Student: The target is a DUF7344 domain-containing protein: METLTLEAEFEPEAVDRILSALAHEHNRSVLNYFRNSSESRASLDDLADHVATEETSSGLESSEQVAVHLHHAGLPKIADAGILDYDPRTKTARNRDHPLLASSELLAVA

The starting minibinder is: SKKVKKILKALKRILKKAKKIKKEIKEGKKKGDKEKLKEKEKEISKLLKELSKLHRQLRELEKETGGADEVINALFEFAIIVMFILVTILSN

Tutor: All structures and binding changes here are computed predictions, not measurements.

Student: Which is predicted to bind more tightly, Ser45Tyr/Thr88Asp or the starting design?

Tutor: The start, by far. Its Ser45 hydrogen-bonds to target Arg28 and the Ala23 backbone, while Thr88 rests against target Arg35. The variant has no reliable placement. Tyrosine may be too bulky, but either mutation could be responsible.

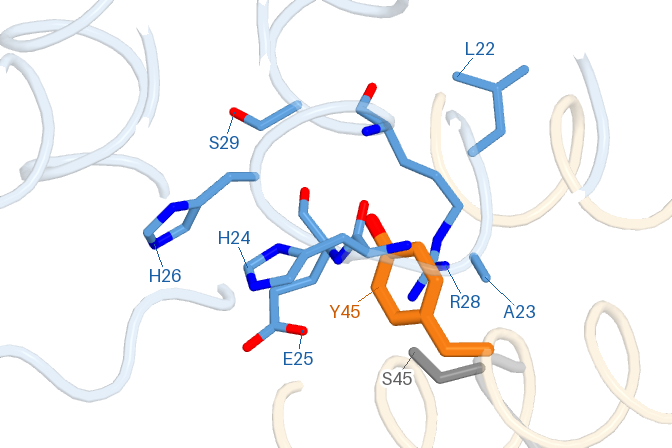
Ser45Tyr overlaid on the earlier pose near target Ala23 and Arg28, with the old side chain gray, the new orange and target residues blue. Only one of the repeated predictions is pictured each time, with dashes for its possible hydrogen bonds; the text goes by what most predictions agree on, which may be fewer bonds.

Student: After Thr88Ile alone, is predicted binding more or less avid?

Tutor: Much less. The model cannot settle on a complex. Isoleucine removes a hydroxyl and adds bulk beside target Arg35, which may suit that charged neighbor poorly.

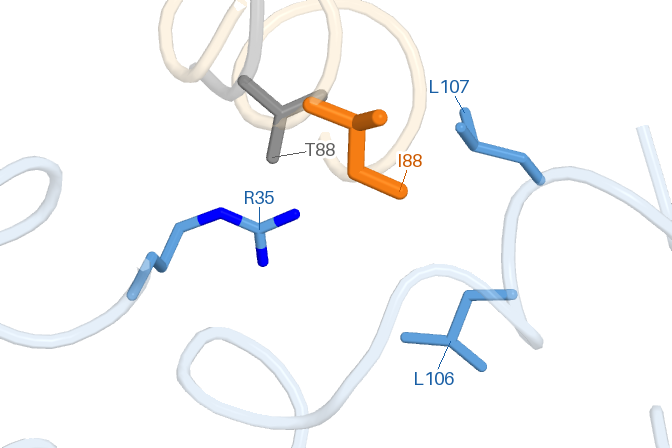
Thr88Ile beside target Arg35, Leu106 and Leu107.

Student: How does Arg59Ala change affinity?

Tutor: It sharply lowers predicted affinity. Binder Arg59 lies against target Pro12 and Glu13 and forms a salt bridge with Asp16. Alanine has neither the reach nor the charge, probably explaining why no convincing complex remains.

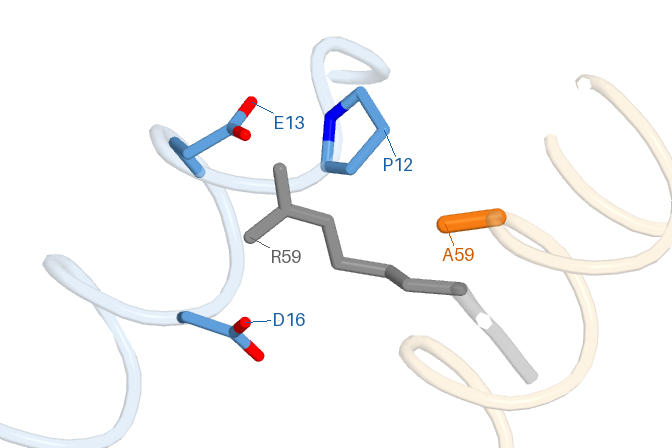
Arg59Ala beside target Pro12, Glu13 and Asp16.

Student: Is Glu77Thr beneficial, detrimental or neutral?

Tutor: Beneficial in the prediction, so it becomes the incumbent. Binder Glu77 touches target Thr3 but sits near the similarly charged Glu7. Neutral threonine only grazes Glu7, suggesting that the gain comes from relieving repulsion.

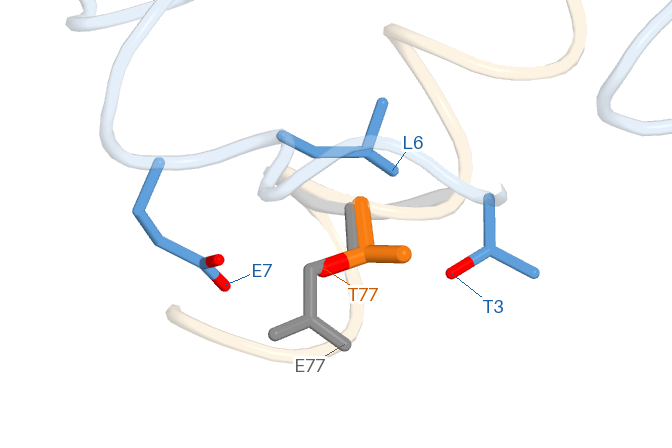
Glu77Thr beside target Thr3, Leu6 and Glu7.

Student: Which binds more tightly, Leu48Val/Met83Leu or the incumbent?

Tutor: The incumbent, by a wide predicted margin. Binder position 48 trades target Ala23 and Arg28 for Leu22, while position 83 keeps Ile18 but loses Phe10 and Leu19. Several contacts with the target's Glu55 to Ser58 loop also disappear. The shorter side chains may underfill the interface.

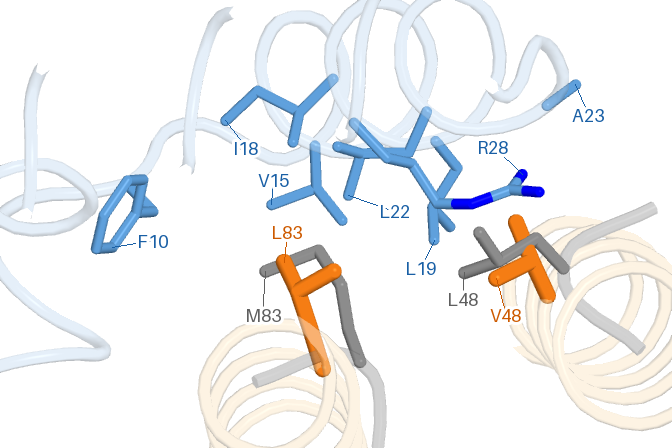
Leu48Val/Met83Leu among target Phe10, Ile18, Leu19, Leu22 and Arg28.

Student: Does Leu48Arg/Ser52Asp/Phe84Val bind more or less avidly?

Tutor: Far less, the model predicts, with no dependable docking. Charges replace Leu48, by target Ala23 and Arg28, and Ser52, by target Leu19. Valine removes a ring that meets target Phe10, Leu100 and Leu107. Any of these could disrupt packing.

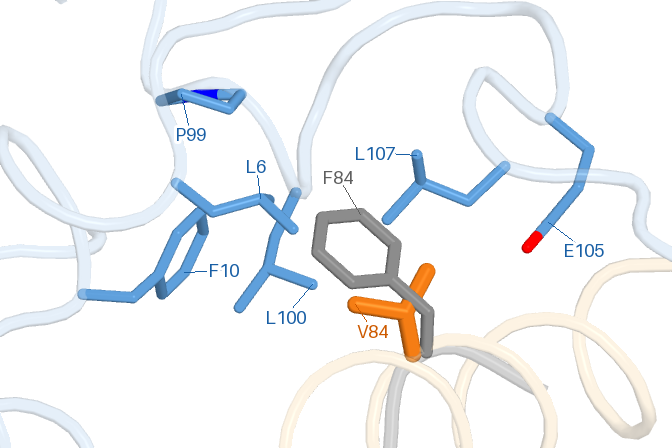
Phe84Val overlaid on the earlier pose near target Phe10, Leu100 and Leu107.

Student: What does Leu51Gln/Ser52Met do to affinity?

Tutor: Predicted affinity falls steeply, and the binder's placement becomes uncertain. Both original residues touch target Leu19. Glutamine may be too polar for that leucine, or methionine too large.

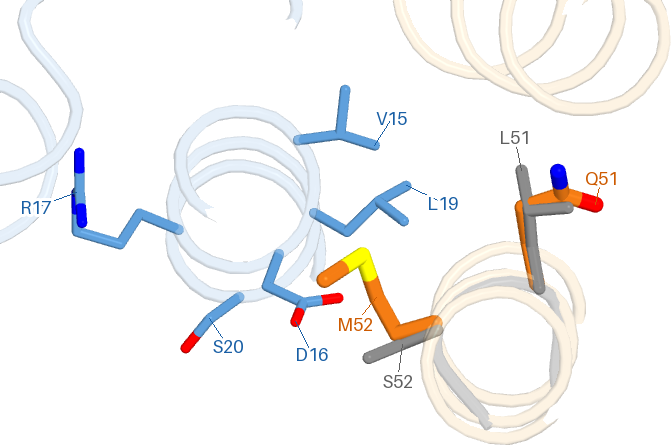
Leu51Gln/Ser52Met overlaid on the earlier pose near target Asp16 and Leu19.

Student: Which label fits Leu48Lys/Phe76Met/Ile80Met?

Tutor: Strongly detrimental, with no credible computed complex. In the incumbent, Phe76 covers target Pro12, and Ile80 meets target Leu6, Phe10 and Val15. Flexible methionines may fit there less well, and Lys48 would bring positive charge near target Arg28.

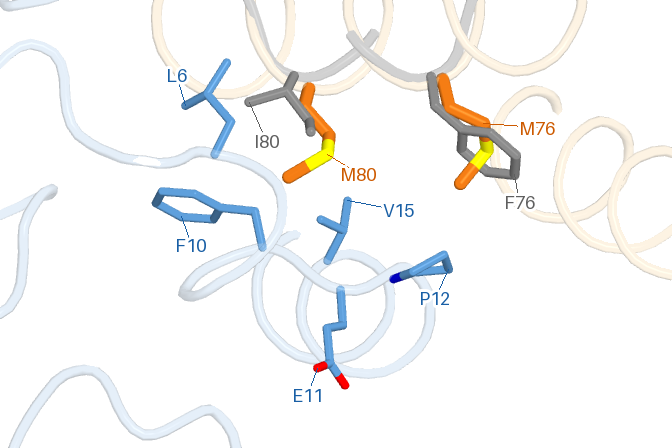
Phe76Met/Ile80Met overlaid on the earlier pose near target Phe10, Pro12 and Val15.

Student: Between Glu41Gln/Leu51Ile/Phe84Ile and the incumbent, which is tighter?

Tutor: The incumbent is predicted far tighter. The mutations remove Glu41's salt bridge to target Arg28 and reshape the side chains facing target Leu19 and Phe10. Without a trustworthy structure, the cause stays unresolved.

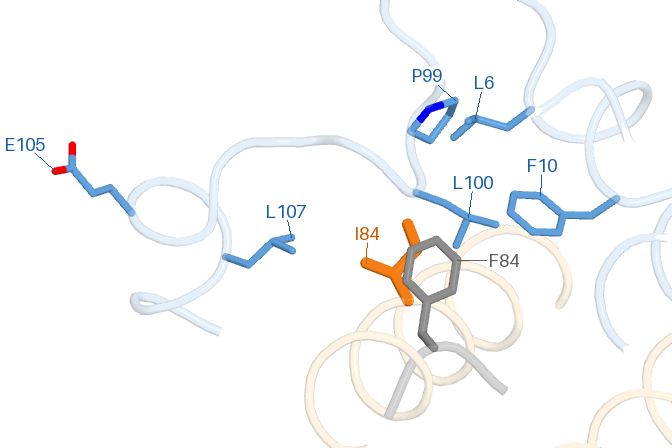
Phe84Ile beside target Phe10, Leu100 and Leu107.

Student: After His55Gln, is binding more or less avid?

Tutor: Much less in the model, which finds no clear binding arrangement. Binder His55 hydrogen-bonds to target Asp16 while nestling against Pro12, Val15 and Leu19. Glutamine can also hydrogen-bond, so the ring's shape probably matters.

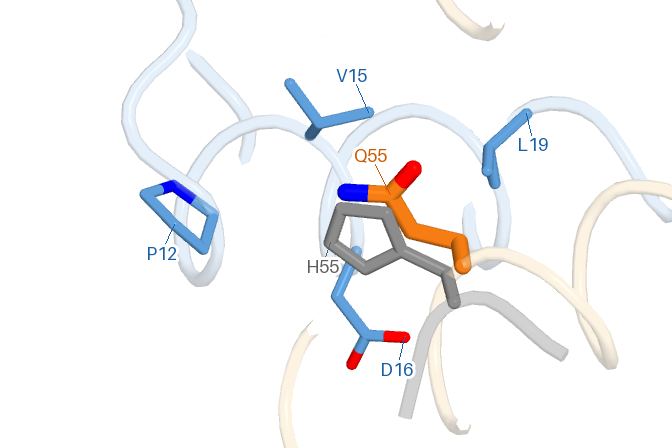
His55Gln among target Pro12, Val15, Asp16 and Leu19.

Student: How does Lys29Gln affect affinity?

Tutor: It greatly lowers expected affinity and leaves the docking uncertain. Binder Lys29 only brushes target Glu55, so direct contact hardly explains this. Longer-range charge attraction may contribute.

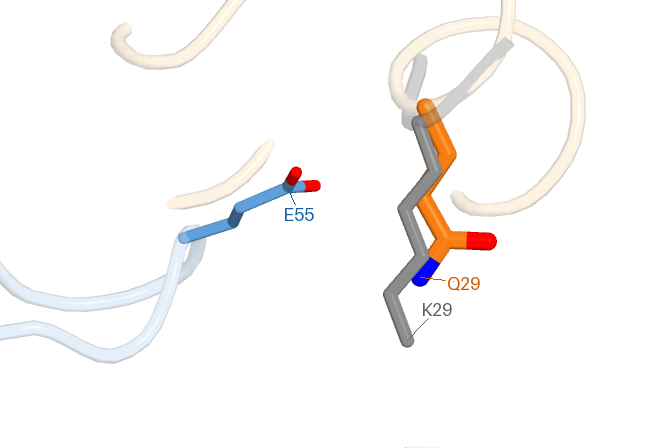
Lys29Gln overlaid on the earlier pose near target Glu55.

Student: How would you label Ser45Thr/Glu62Arg/Ser91Pro?

Tutor: Highly detrimental, with no well-defined predicted complex. Proline cannot reproduce Ser91's hydrogen bonding to target Asn32 and Arg35, and threonine may crowd Ser45's site by target Ala23. Glu62 scarcely reaches target Pro12. Their effects cannot be separated.

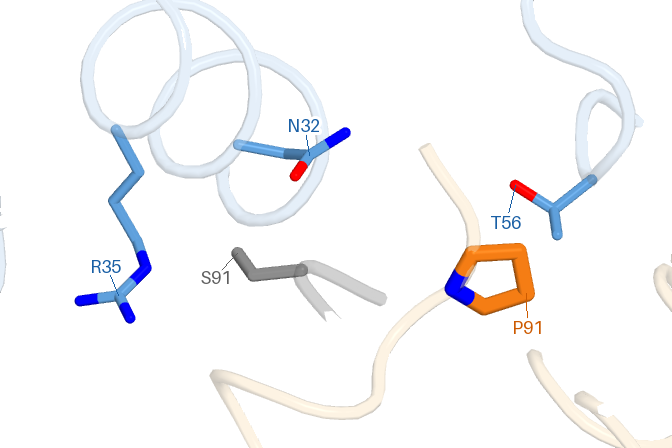
Ser91Pro overlaid on the earlier pose near target Asn32 and Arg35.

Student: Compare Lys29Arg/Leu48Phe with the incumbent: which binds more tightly?

Tutor: The variant, by prediction, and it becomes the incumbent. Arg29 turns a glancing contact with target Glu55 into a salt bridge. Phe48 keeps target Ala23 and Arg28 and adds the hydrophobic Leu19 and Leu22. Either could supply the gain, despite some contacts lost elsewhere.

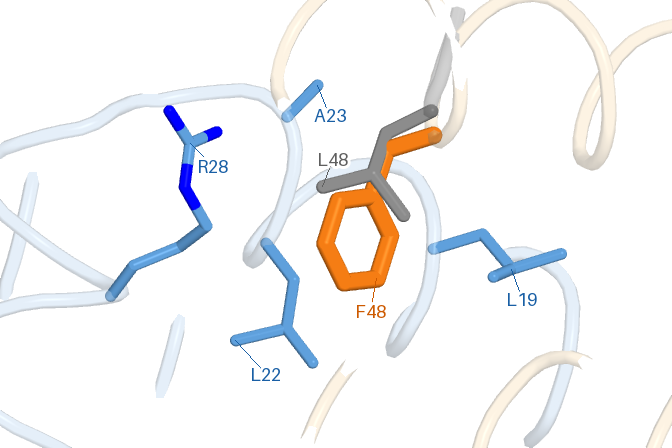
Leu48Phe among target Leu19, Leu22, Ala23 and Arg28.

Student: Does Lys38Arg/Glu41Asn/Phe84Ile bind more or less avidly?

Tutor: More avidly, the model suggests, and all three carry forward. Arg38 adds a hydrogen bond to the target's Ser57 backbone. Asn41 gives up the salt bridge with target Arg28 but hydrogen-bonds to Glu25, Arg28 and Thr56, probably also easing repulsion from Glu25. Position 84 shifts from target Phe10, Pro99 and Leu100 to Leu106 and Leu107. Phe84Ile also appears in a losing variant, so a group's failure need not condemn each member.

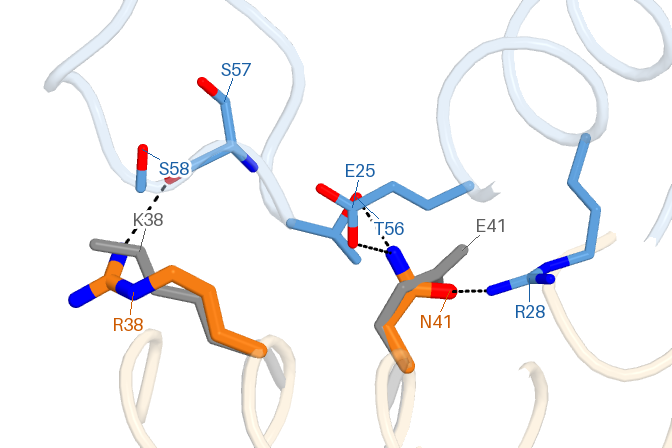
Lys38Arg/Glu41Asn beside target Glu25, Arg28, Thr56 and Ser57.

Student: Is Thr77Leu/Ile81Tyr beneficial, detrimental or neutral?

Tutor: About neutral as computed, so the incumbent stays. Leucine loses the hydrogen bond Thr77 now makes with target Glu7, and Tyr81 merely skims target Val109. Avoiding negative charge at binder position 77 may matter more than that bond.

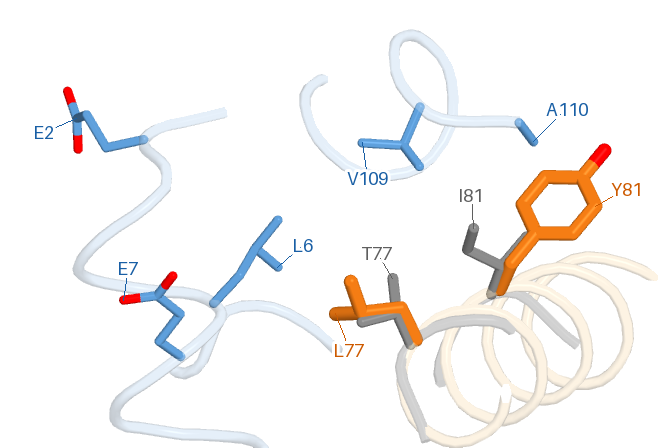
Thr77Leu/Ile81Tyr near target Glu7 and Val109.

Student: Which is tighter, Arg38Lys/Phe48Ile or the incumbent?

Tutor: Neither; the predictions look equivalent, and the incumbent remains. Lys38 still lies along target Thr56 to Ser58, though without the backbone hydrogen bond. Ile48 reaches the same target residues as phenylalanine, so an aromatic ring seems unnecessary.

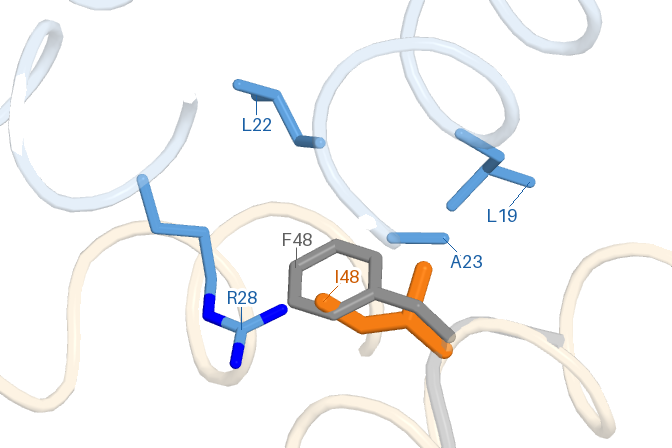
Phe48Ile among target Leu19, Leu22, Ala23 and Arg28.

Student: After Lys34Gly/Leu37Ile/Ser45Gln, is binding more or less avid?

Tutor: Far less, by prediction. Gln45 touches target Ala23 but loses serine's hydrogen bonds to it and Arg28. Binder positions 34 and 37 draw away from target Glu55, and Arg38 and Asn41 lose packing against target Thr56. Glycine may also loosen the helix.

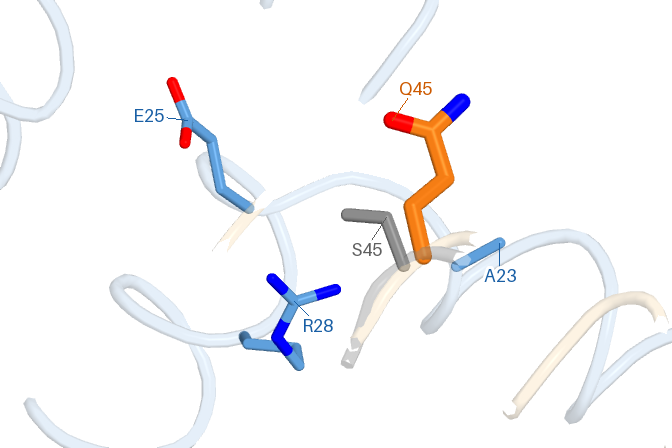
Ser45Gln beside target Ala23, Glu25 and Arg28.

Student: How does Val4Ala/Asn41Asp/Glu62Ala change affinity?

Tutor: It lowers predicted affinity. Asp41 gains a salt bridge with target Arg28, but loses hydrogen bonds to Glu25 and Thr56 and returns negative charge beside Glu25. That is the likeliest cause, since binder positions 4 and 62 make no lasting target contact, though they could act indirectly.

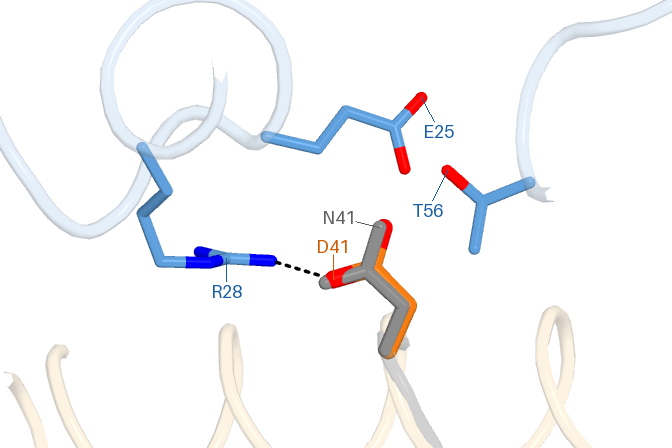
Asn41Asp beside target Glu25, Arg28 and Thr56.

Student: Which label suits Ile44Pro/Thr77Glu/Ile81Thr?

Tutor: Severely detrimental in the model. Pro44 retains little of isoleucine's contact with target Arg28 and probably distorts its helix, where Asn41 and His55 also lose contacts. Glu77 forfeits the hydrogen bond to target Glu7, while binder position 81 stays off the interface.

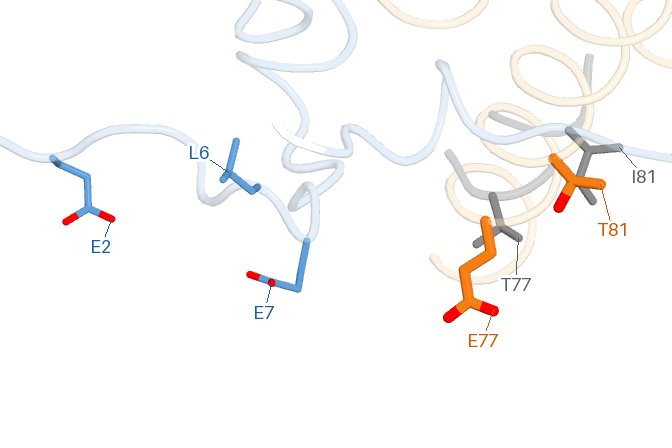
Thr77Glu/Ile81Thr near target Glu2, Leu6 and Glu7.

Student: Which design is best overall?

Tutor: The one carrying Lys29Arg/Lys38Arg/Glu41Asn/Leu48Phe/Glu77Thr/Phe84Ile. It is predicted to bind far better than the start, with a confidently modelled interface: SKKVKKILKALKRILKKAKKIKKEIKEGRKKGDKEKLREKNKEISKLFKELSKLHRQLRELEKETGGADEVINALFTFAIIVMIILVTILSN

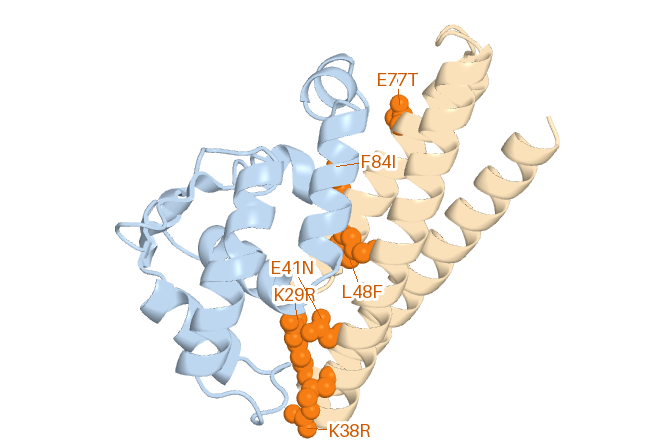
The final complex, with the target pale blue, the binder pale orange and the mutated side chains as orange spheres.

Student: What does this target want from a binder?

Tutor: The predictions favor a hydrophobic center with polar anchors around it. Binder position 48 suits phenylalanine or isoleucine, with Leu51, Phe76, Ile80 and Met83 also covering the target's nonpolar surface around Phe10, Pro12 and Leu19. Binder His55 and Arg59 hold target Asp16, while the small Ser45 and neutral Asn41 hydrogen-bond around target Arg28. Positive side chains at binder positions 29 and 38 suit the target's Glu55 to Ser58 loop.

They disfavor negative charge at binder positions 41 and 77, near target Glu25 and Glu7, and isoleucine in place of Thr88. More tentatively, because the evidence comes from combined mutations, they argue against enlarging Ser45, putting charge at position 48, or placing proline within an interface helix.